Point mutations in a minibinder against a Streptosporangiales 3-hydroxyacyl-CoA dehydrogenase

Target sequence, possibly a single domain of the enzyme: MALSPVPEPPYDGEKFPSQAPQTAGSLALDTPPLVWGPPGALPDERGLRHLGQALAEVLSGRRPPRSVADRLTERAYRDLVRAGRMIHTSHPPFAGGVRVTEPRDGAIEMCVLIHCGRRTHVLAVRLERHGRQWLCTDFETA

Starting binder, 65 residues: MRYRLPYLDVEVEVPEEFADREALRVRRPDGRYAQVLLDPNGNPHYVVFDPEGRILVAGEAIRLN

This is the structural model for those sequences.
């Protein structure tokens, strides 16, 4: 099943008072896409942790959702924009180590703790193969 | 310490020496399962999955003692 090309949807930052230059915030997502490798190989752990960190930044209102749009399916991206600021914190979020499993070929689950000062949230991300990449198809946080 | 995972309706005993990087996995007979992660304060967070690994819920456990 091929999802259509991604139009540039409006992102939550459309109403943000500060429109940071691309060099100020967008450089945080300069890692390569999560390309799927040979059978049985999981995606690079650093890339997964970076995705978790970037998603936590979006969910805390510190990163525009558009900066991660190419790492999610169209549906998951719309869900991310709709979710808005689910993590309410005055502290920058910090992703810990990721826990990754592959319940079946072409699907993985990732869990990571997001530390916001003394408060901690859990972030879950499901990724599935789409073309030559692993894309986030679903996420939850609490 | 004992915790209740409300969505799975199960209690788990978390060992005192449970390392932050270790995942404690709890499975129900119907194939749903949870991964439990401890934060630096020793509080458990959990994510519940269906048997295919789809995310059902994320949450914090309820402390029982």
């Amino acid at each position: 099943m091929a999802l259509s090309p991604v139009p540039e949807p409006p992102y939550d930052g459309e109403k943000f008072p500060s429109q940071a230059p691309q060099t100020a915030g967008s450089l945080a997502l300069d890692t390569p896409p999560l390309v799927w490798g040979p059978p049985g190989a999981l995606p690079d752990e650093r890339g997964l942790r970076h995705l978790g960190q970037a998603l936590a930044e979006v969910l805390s209102g510190r990163r525009p959702p558009r900066s991660v749009a190419d790492r999610l399916t169209e549906r998951a991206y719309r869900d991310l924009v709709r979710a808005g600021r689910m993590i309410h914190t005055s502290h920058p979020p910090f992703a810990g180590g990721v826990r990754v499993t592959e319940p079946r070929d072409g699907a993985i689950e990732m869990c990571v703790l997001i530390h916001c000062g003394r408060r901690t949230h859990v972030l879950a991300v499901r990724l599935e193969r789409h073309g030559r990449q692993w894309l986030c198809t679903d996420f939850e946080t609490a | 310490m004992r915790y209740r995972l409300p969505y799975l309706d199960v209690e788990v005993e978390v060992p005192e020496e449970f390392a932050d990087r270790e995942a404690l996995r709890v499975r129900r007979p119907d194939g749903r399962y949870a991964q439990v992660l401890l934060d630096p304060n020793g509080n458990p967070h959990y994510v519940v999955f269906d048997p295919e690994g789809r995310i059902l819920v994320a949450g914090e456990a309820i402390r029982l003692n």

The site lay mainly across the target's beta strands, where C111, L113, V122 and A124 formed a nonpolar patch among charged residues such as R99, E109 and R126. The binder covered it with strand 4 (Y33, Q35, L37, D39), strand 5 (H45, V47, F49) and nearby loops. All structures and binding outcomes here were computed; none was measured. Each variant was compared with the template, meaning the best design up to that point.

R21->K changed a binder loop residue whose backbone hydrogen-bonded to target R99. The mutation was annotated as affinity-neutral in the prediction and was not kept. K21 only grazed R99, which suggested that the hydrogen bond at this position contributed little.

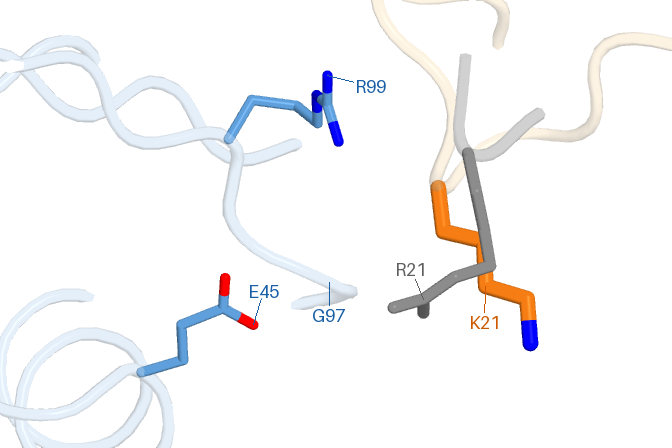
R21->K near target E45, G97 and R99, with the old side chain in gray, the new one in orange and target residues in blue. In every panel, a dashed line is a polar contact in that particular model; some don't hold up in repeat predictions, and the text doesn't count them.

H45->Y replaced a strand 5 histidine that rested against target L113, T120 and V122. Predicted binding came out about level with the template, so H45 stayed. Tyrosine reached the same target residues, although binder V47 lost contact with V122. Either ring appeared able to cover this part of the patch.

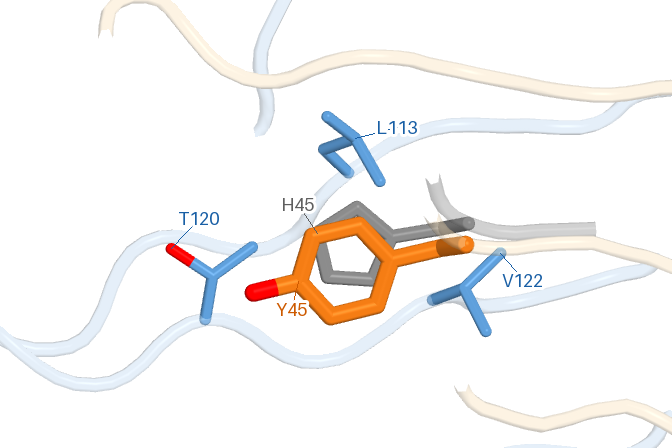
H45->Y with target L113, T120 and V122, the old binder laid onto the new pose.

D20->L altered a binder loop aspartate that had no consistent contact with the target. The variant was marked as probably a worse binder and set aside. Leucine made no consistent contact either, and binder R54 was no longer close to target R104. These contacts did not explain the loss.

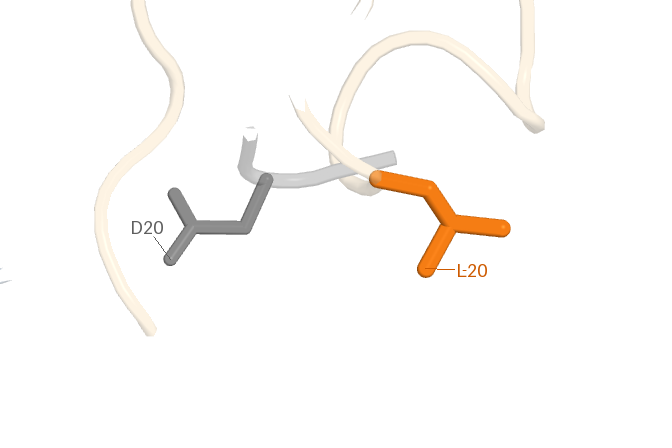
D20->L, the old binder laid onto the new pose, with no target residue close enough to draw.

R54->D reversed the charge of a binder loop residue that touched target R126 and sat near the positive charges of both R126 and R104. Introducing it decreased the predicted affinity, and R54 was retained. D54 did form a salt bridge with R126, so the contacts alone did not account for the result. One possibility was that an exposed ion pair returned too little to pay for stripping water from the charges.

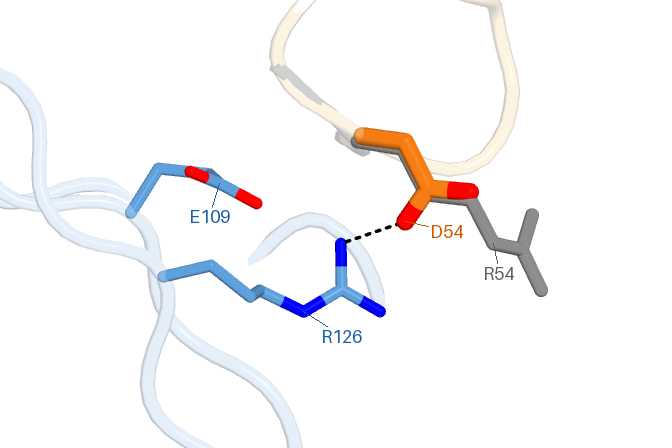
R54->D with target E109 and R126.

L37->Y changed the strand 4 leucine that lay against target R99, C111 and L113. The variant's modelled grip was far looser than the template's, and it was dropped. It could not be placed reliably on the target, leaving no new contacts to read. A rigid ring with a polar tip may have been too bulky for the space that leucine filled.

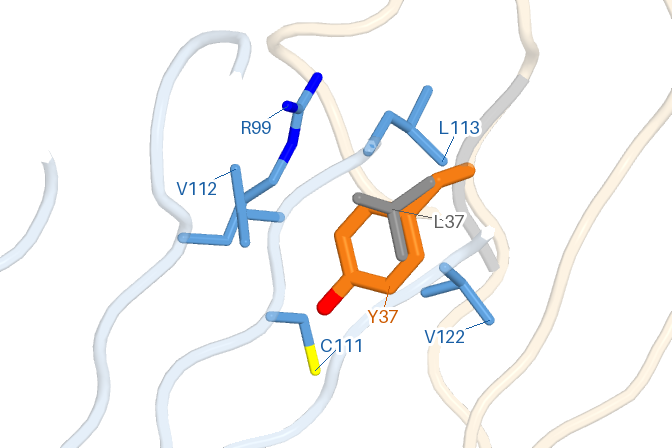
L37->Y laid onto the earlier pose, with target R99, C111, L113 and V122.

Q35->Y replaced a strand 4 glutamine that touched target C111. The computed effect on binding was strongly favorable, and this variant became the template. Y35 lay against target T101, E109 and C111 and hydrogen-bonded to T101 and E109. Tyrosine probably suited this border of the patch because its ring covered surface while its hydroxyl reached polar partners.

Elsewhere, binder R54 gained a salt bridge to target D138 while coming near the like charge of target R75, and binder I55 gained a backbone hydrogen bond to D138. Binder E52 and G53 lost their backbone hydrogen bonds to target R126, and binder F49 left target C111. Some of the gain may have come through this rearrangement.

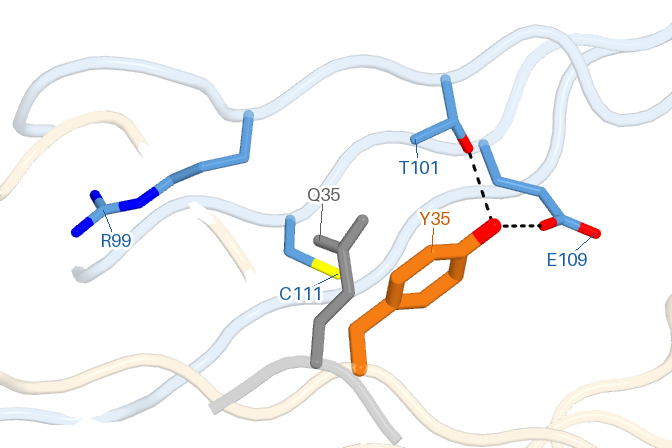
Q35->Y with target R99, T101, E109 and C111.

D39->T, made on the Y35 template, changed a strand 4 aspartate in contact with target T120. The prediction marked it as strongly affinity-reducing, and it was not kept. No dependable bound arrangement emerged. Aspartate just before a proline often stabilizes a turn, so D39 may have been shaping the binder's loop at P40 in a way that threonine could not.

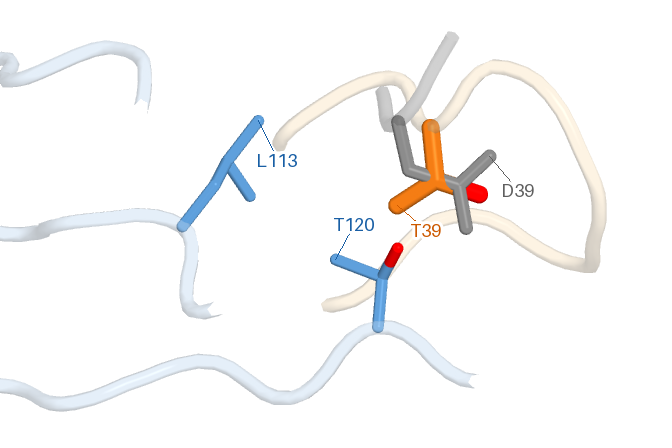
D39->T with target L113 and T120.

L37->F put a nonpolar ring in place of the leucine that met target R99, C111 and L113. Predicted binding showed a loss relative to the template, so L37 stayed. F37 kept those partners and added target V122, but the binder shifted. Binder L38 gained a backbone hydrogen bond to R99 and binder D39 reached L113, while binder H45, V47 and A58 lost target T120, V122 and T141, respectively. Together with the tyrosine result, this pointed to aromatic bulk as the likely problem.

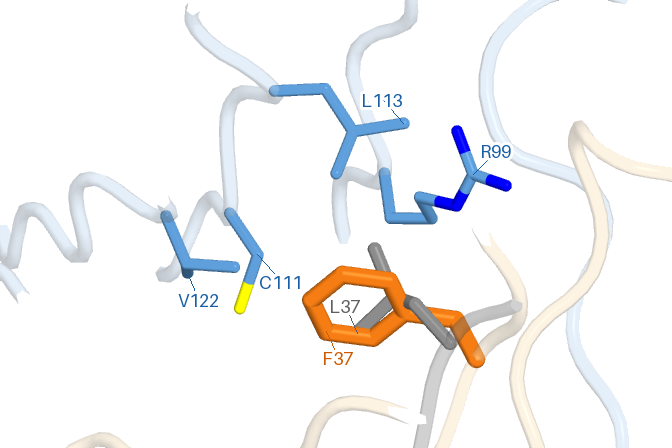
L37->F with target R99, C111, L113 and V122, the old binder laid onto the new pose.

A58->L enlarged a strand 6 alanine that sat against target T141 and A142. It was annotated as probably a much worse binder and discarded. L58 kept both contacts and added target V122 and E140, while binder V47 lost V122. The larger side chain seemed to compete with its neighbor for surface that was already covered.

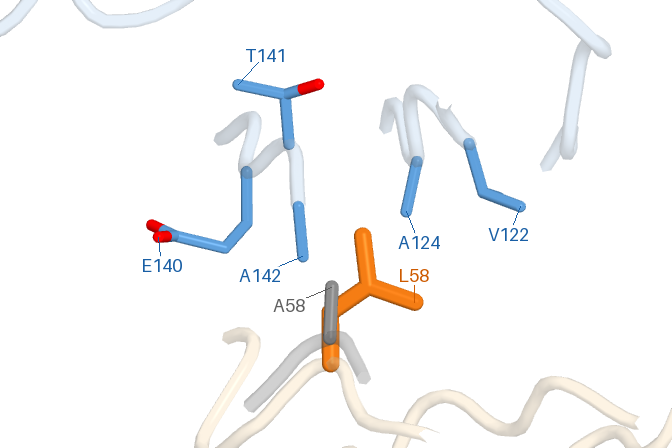
A58->L with target V122, E140, T141 and A142.

A58->M placed a flexible, unbranched side chain at the same spot beside target T141 and A142. Introducing it sharply decreased the expected affinity, and the template was unchanged. The binder's placement on the target became uncertain. Flexibility apparently did not make up for the added volume.

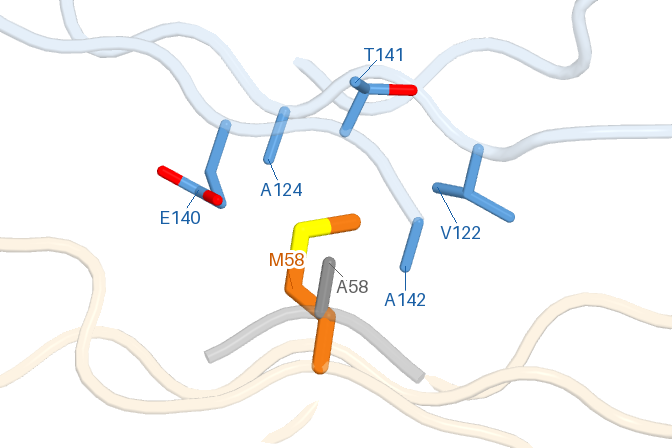
A58->M with target V122, E140, T141 and A142.

D39->Q exchanged the aspartate touching target T120 for a longer, neutral amide. The predicted hold on the target was far weaker than before, and D39 was retained. The variant had no trustworthy docked position. As with threonine, polarity alone seemed insufficient, consistent with a need for aspartate's charge or geometry.

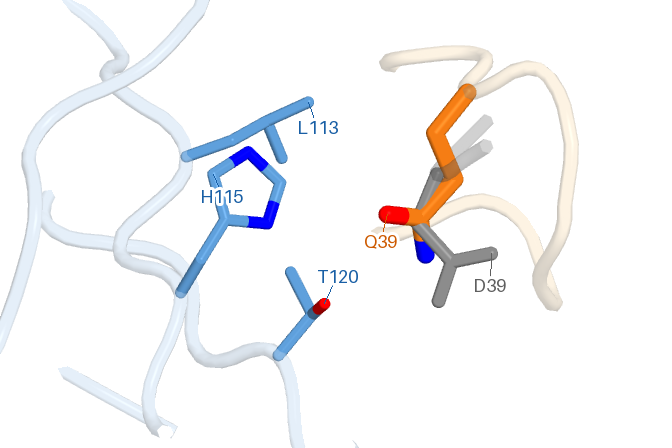
D39->Q with target L113, H115 and T120.

E22->R reversed the charge of a binder loop residue whose backbone hydrogen-bonded to target R99 in the template. The effect on modelled binding was severely detrimental, and the mutation was dropped. R22 made no lasting target contact. Binder D20 also lost its backbone hydrogen bond to R99, and binder L37 came away from target L113. Added positive charge near R99 may have pushed the loop away.

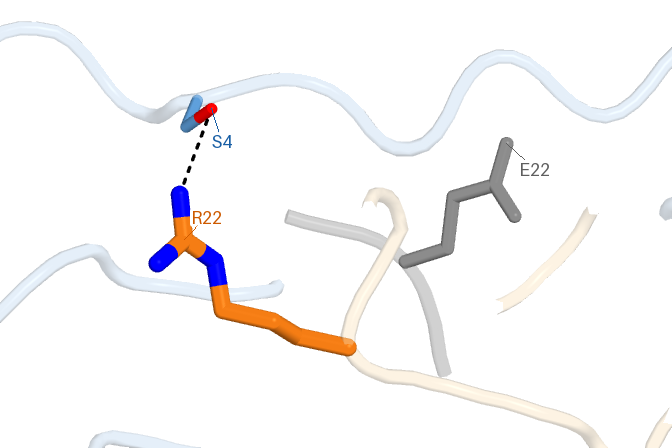
E22->R with target S4, the old binder laid onto the new pose.

D39->Y put an aromatic ring where aspartate had met target T120. Its computed annotation was strongly affinity-reducing, so the template stood. Again the complex could not be modelled with confidence. Branched, amide and aromatic replacements had all fared alike, which implicated the removal of aspartate more than any one substitute.

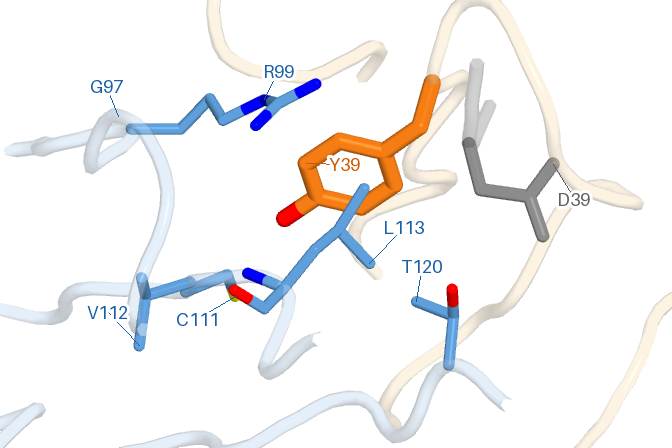
D39->Y laid onto the earlier pose, with target R99, C111, L113 and T120.

R54->Y replaced the binder arginine that, in this template, formed a salt bridge with target D138 and lay near target R75. The predicted result was a large loss of binding, and R54 stayed. Y54 leaned on target R126 instead, and the binder shifted. Binder F49 regained target C111, but binder I55 lost its backbone hydrogen bond to D138, and binder Y35 lost its hydrogen bond to target T101 and its packing against target E109. Arginine may have helped hold the alignment on which those contacts depended.

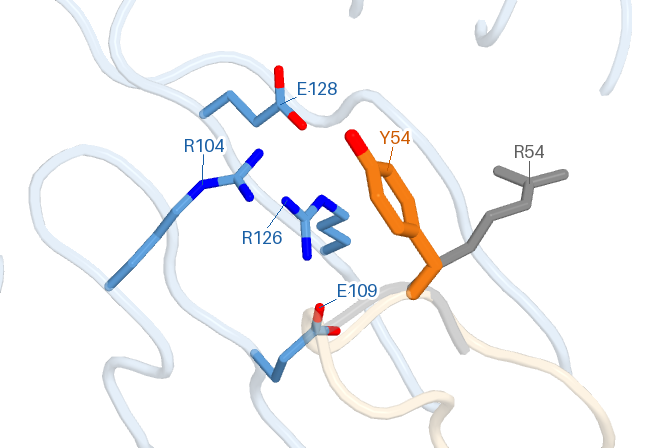
R54->Y with target R104, E109, R126 and E128, the old binder laid onto the new pose.

A19->I enlarged a binder loop alanine that had no consistent target contact. The variant was marked as probably a better binder and became the template, carrying both I19 and Y35. I19 made no consistent contact either, but the binder shifted and its A58 gained contact with target E140. The benefit seemed indirect, perhaps from a branched side chain restricting the loop, though the contacts did not establish a cause.

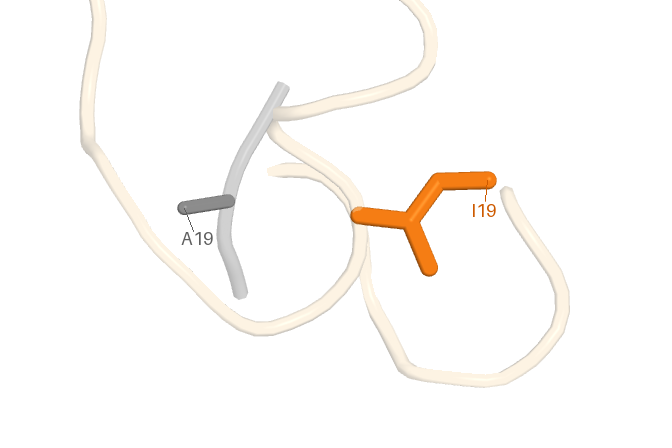
A19->I, the old binder laid onto the new pose, with no target residue close enough to draw.

G53->T added a side chain to a binder loop glycine that only brushed target E109, R126 and D138. Introducing it greatly decreased the predicted affinity, and it was not kept. T53 made only slight contact with R126. The binder moved, its F49 reaching target A124 and its Y33 losing packing against E109. The loop may have required backbone angles that glycine adopts easily and threonine does not.

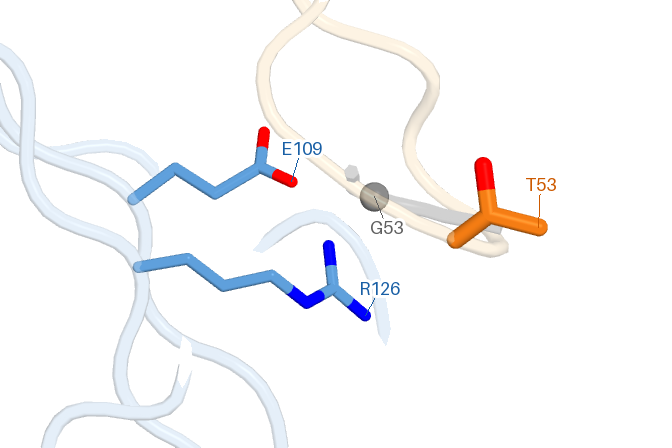
G53->T with target E109 and R126.

A58->I placed a beta-branched side chain where alanine now touched target E140 and T141. The variant's computed grip was looser than the template's, so A58 remained. I58 added target V122 and A142 as the binder shifted. Binder V47 traded V122 for target C111, and binder D39 and H45 lost target T120 and L113, respectively. As with leucine and methionine, the side chain was probably too large to let the neighboring strands settle.

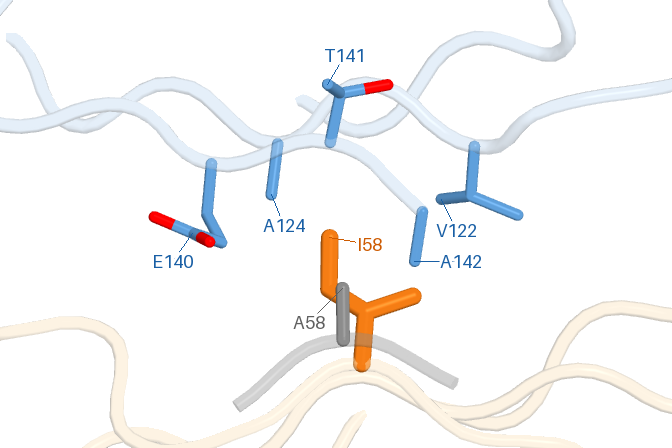
A58->I with target V122, E140, T141 and A142.

Y33->W changed the strand 4 tyrosine that both lay against target E109 and hydrogen-bonded to it. The predicted effect on binding was strongly detrimental, and Y33 was kept. W33 only skimmed target T101, P103 and E109, and new contacts from binder V47 and F49 to target C111 did not compensate. Tryptophan can donate a hydrogen bond, but its ring nitrogen probably could not reach the carboxylate as the tyrosine hydroxyl had.

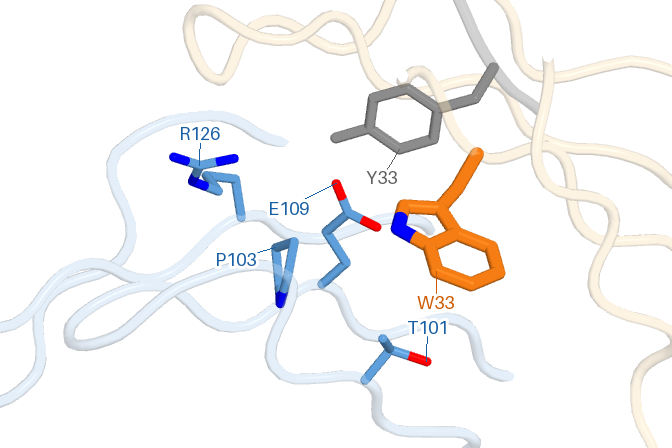
Y33->W with target T101, P103, E109 and R126.

The best design overall carried A19->I and Q35->Y. It was predicted to bind far better than the starting binder, and its interface was modelled with confidence.

Final binder: MRYRLPYLDVEVEVPEEFIDREALRVRRPDGRYAYVLLDPNGNPHYVVFDPEGRILVAGEAIRLN

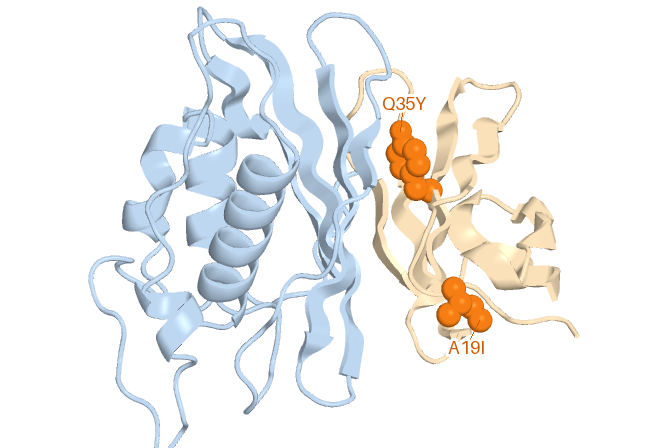
The whole final complex, with the target in pale blue, the binder in pale orange and the side chains from A19->I and Q35->Y as orange spheres.

The predictions favored a binder that covered the target's nonpolar patch with modestly sized side chains: L37 on target C111 and L113, V47 on target V122 and A124, and I55 on target A124 and F139. Binder position 45, over target L113, T120 and V122, accepted histidine or tyrosine. At the polar border, they favored tyrosines at binder positions 33 and 35, both hydrogen-bonded to target E109, with Y35 also reaching target T101. Around these, they favored keeping binder R54 paired with target D138, a small A58 against target E140 and T141, aspartate at binder position 39 and glycine at 53. Isoleucine was preferred to alanine at binder position 19, despite making no consistent target contact.

The predictions disfavored aromatic rings at binder position 37, bulky side chains at 58, tryptophan at 33, and the tested replacements of binder D20, E22, D39, G53 and R54. Extra contacts at a mutated position were no guarantee of better predicted binding: at 37 and 58 they came at the expense of neighbors that already fitted the target.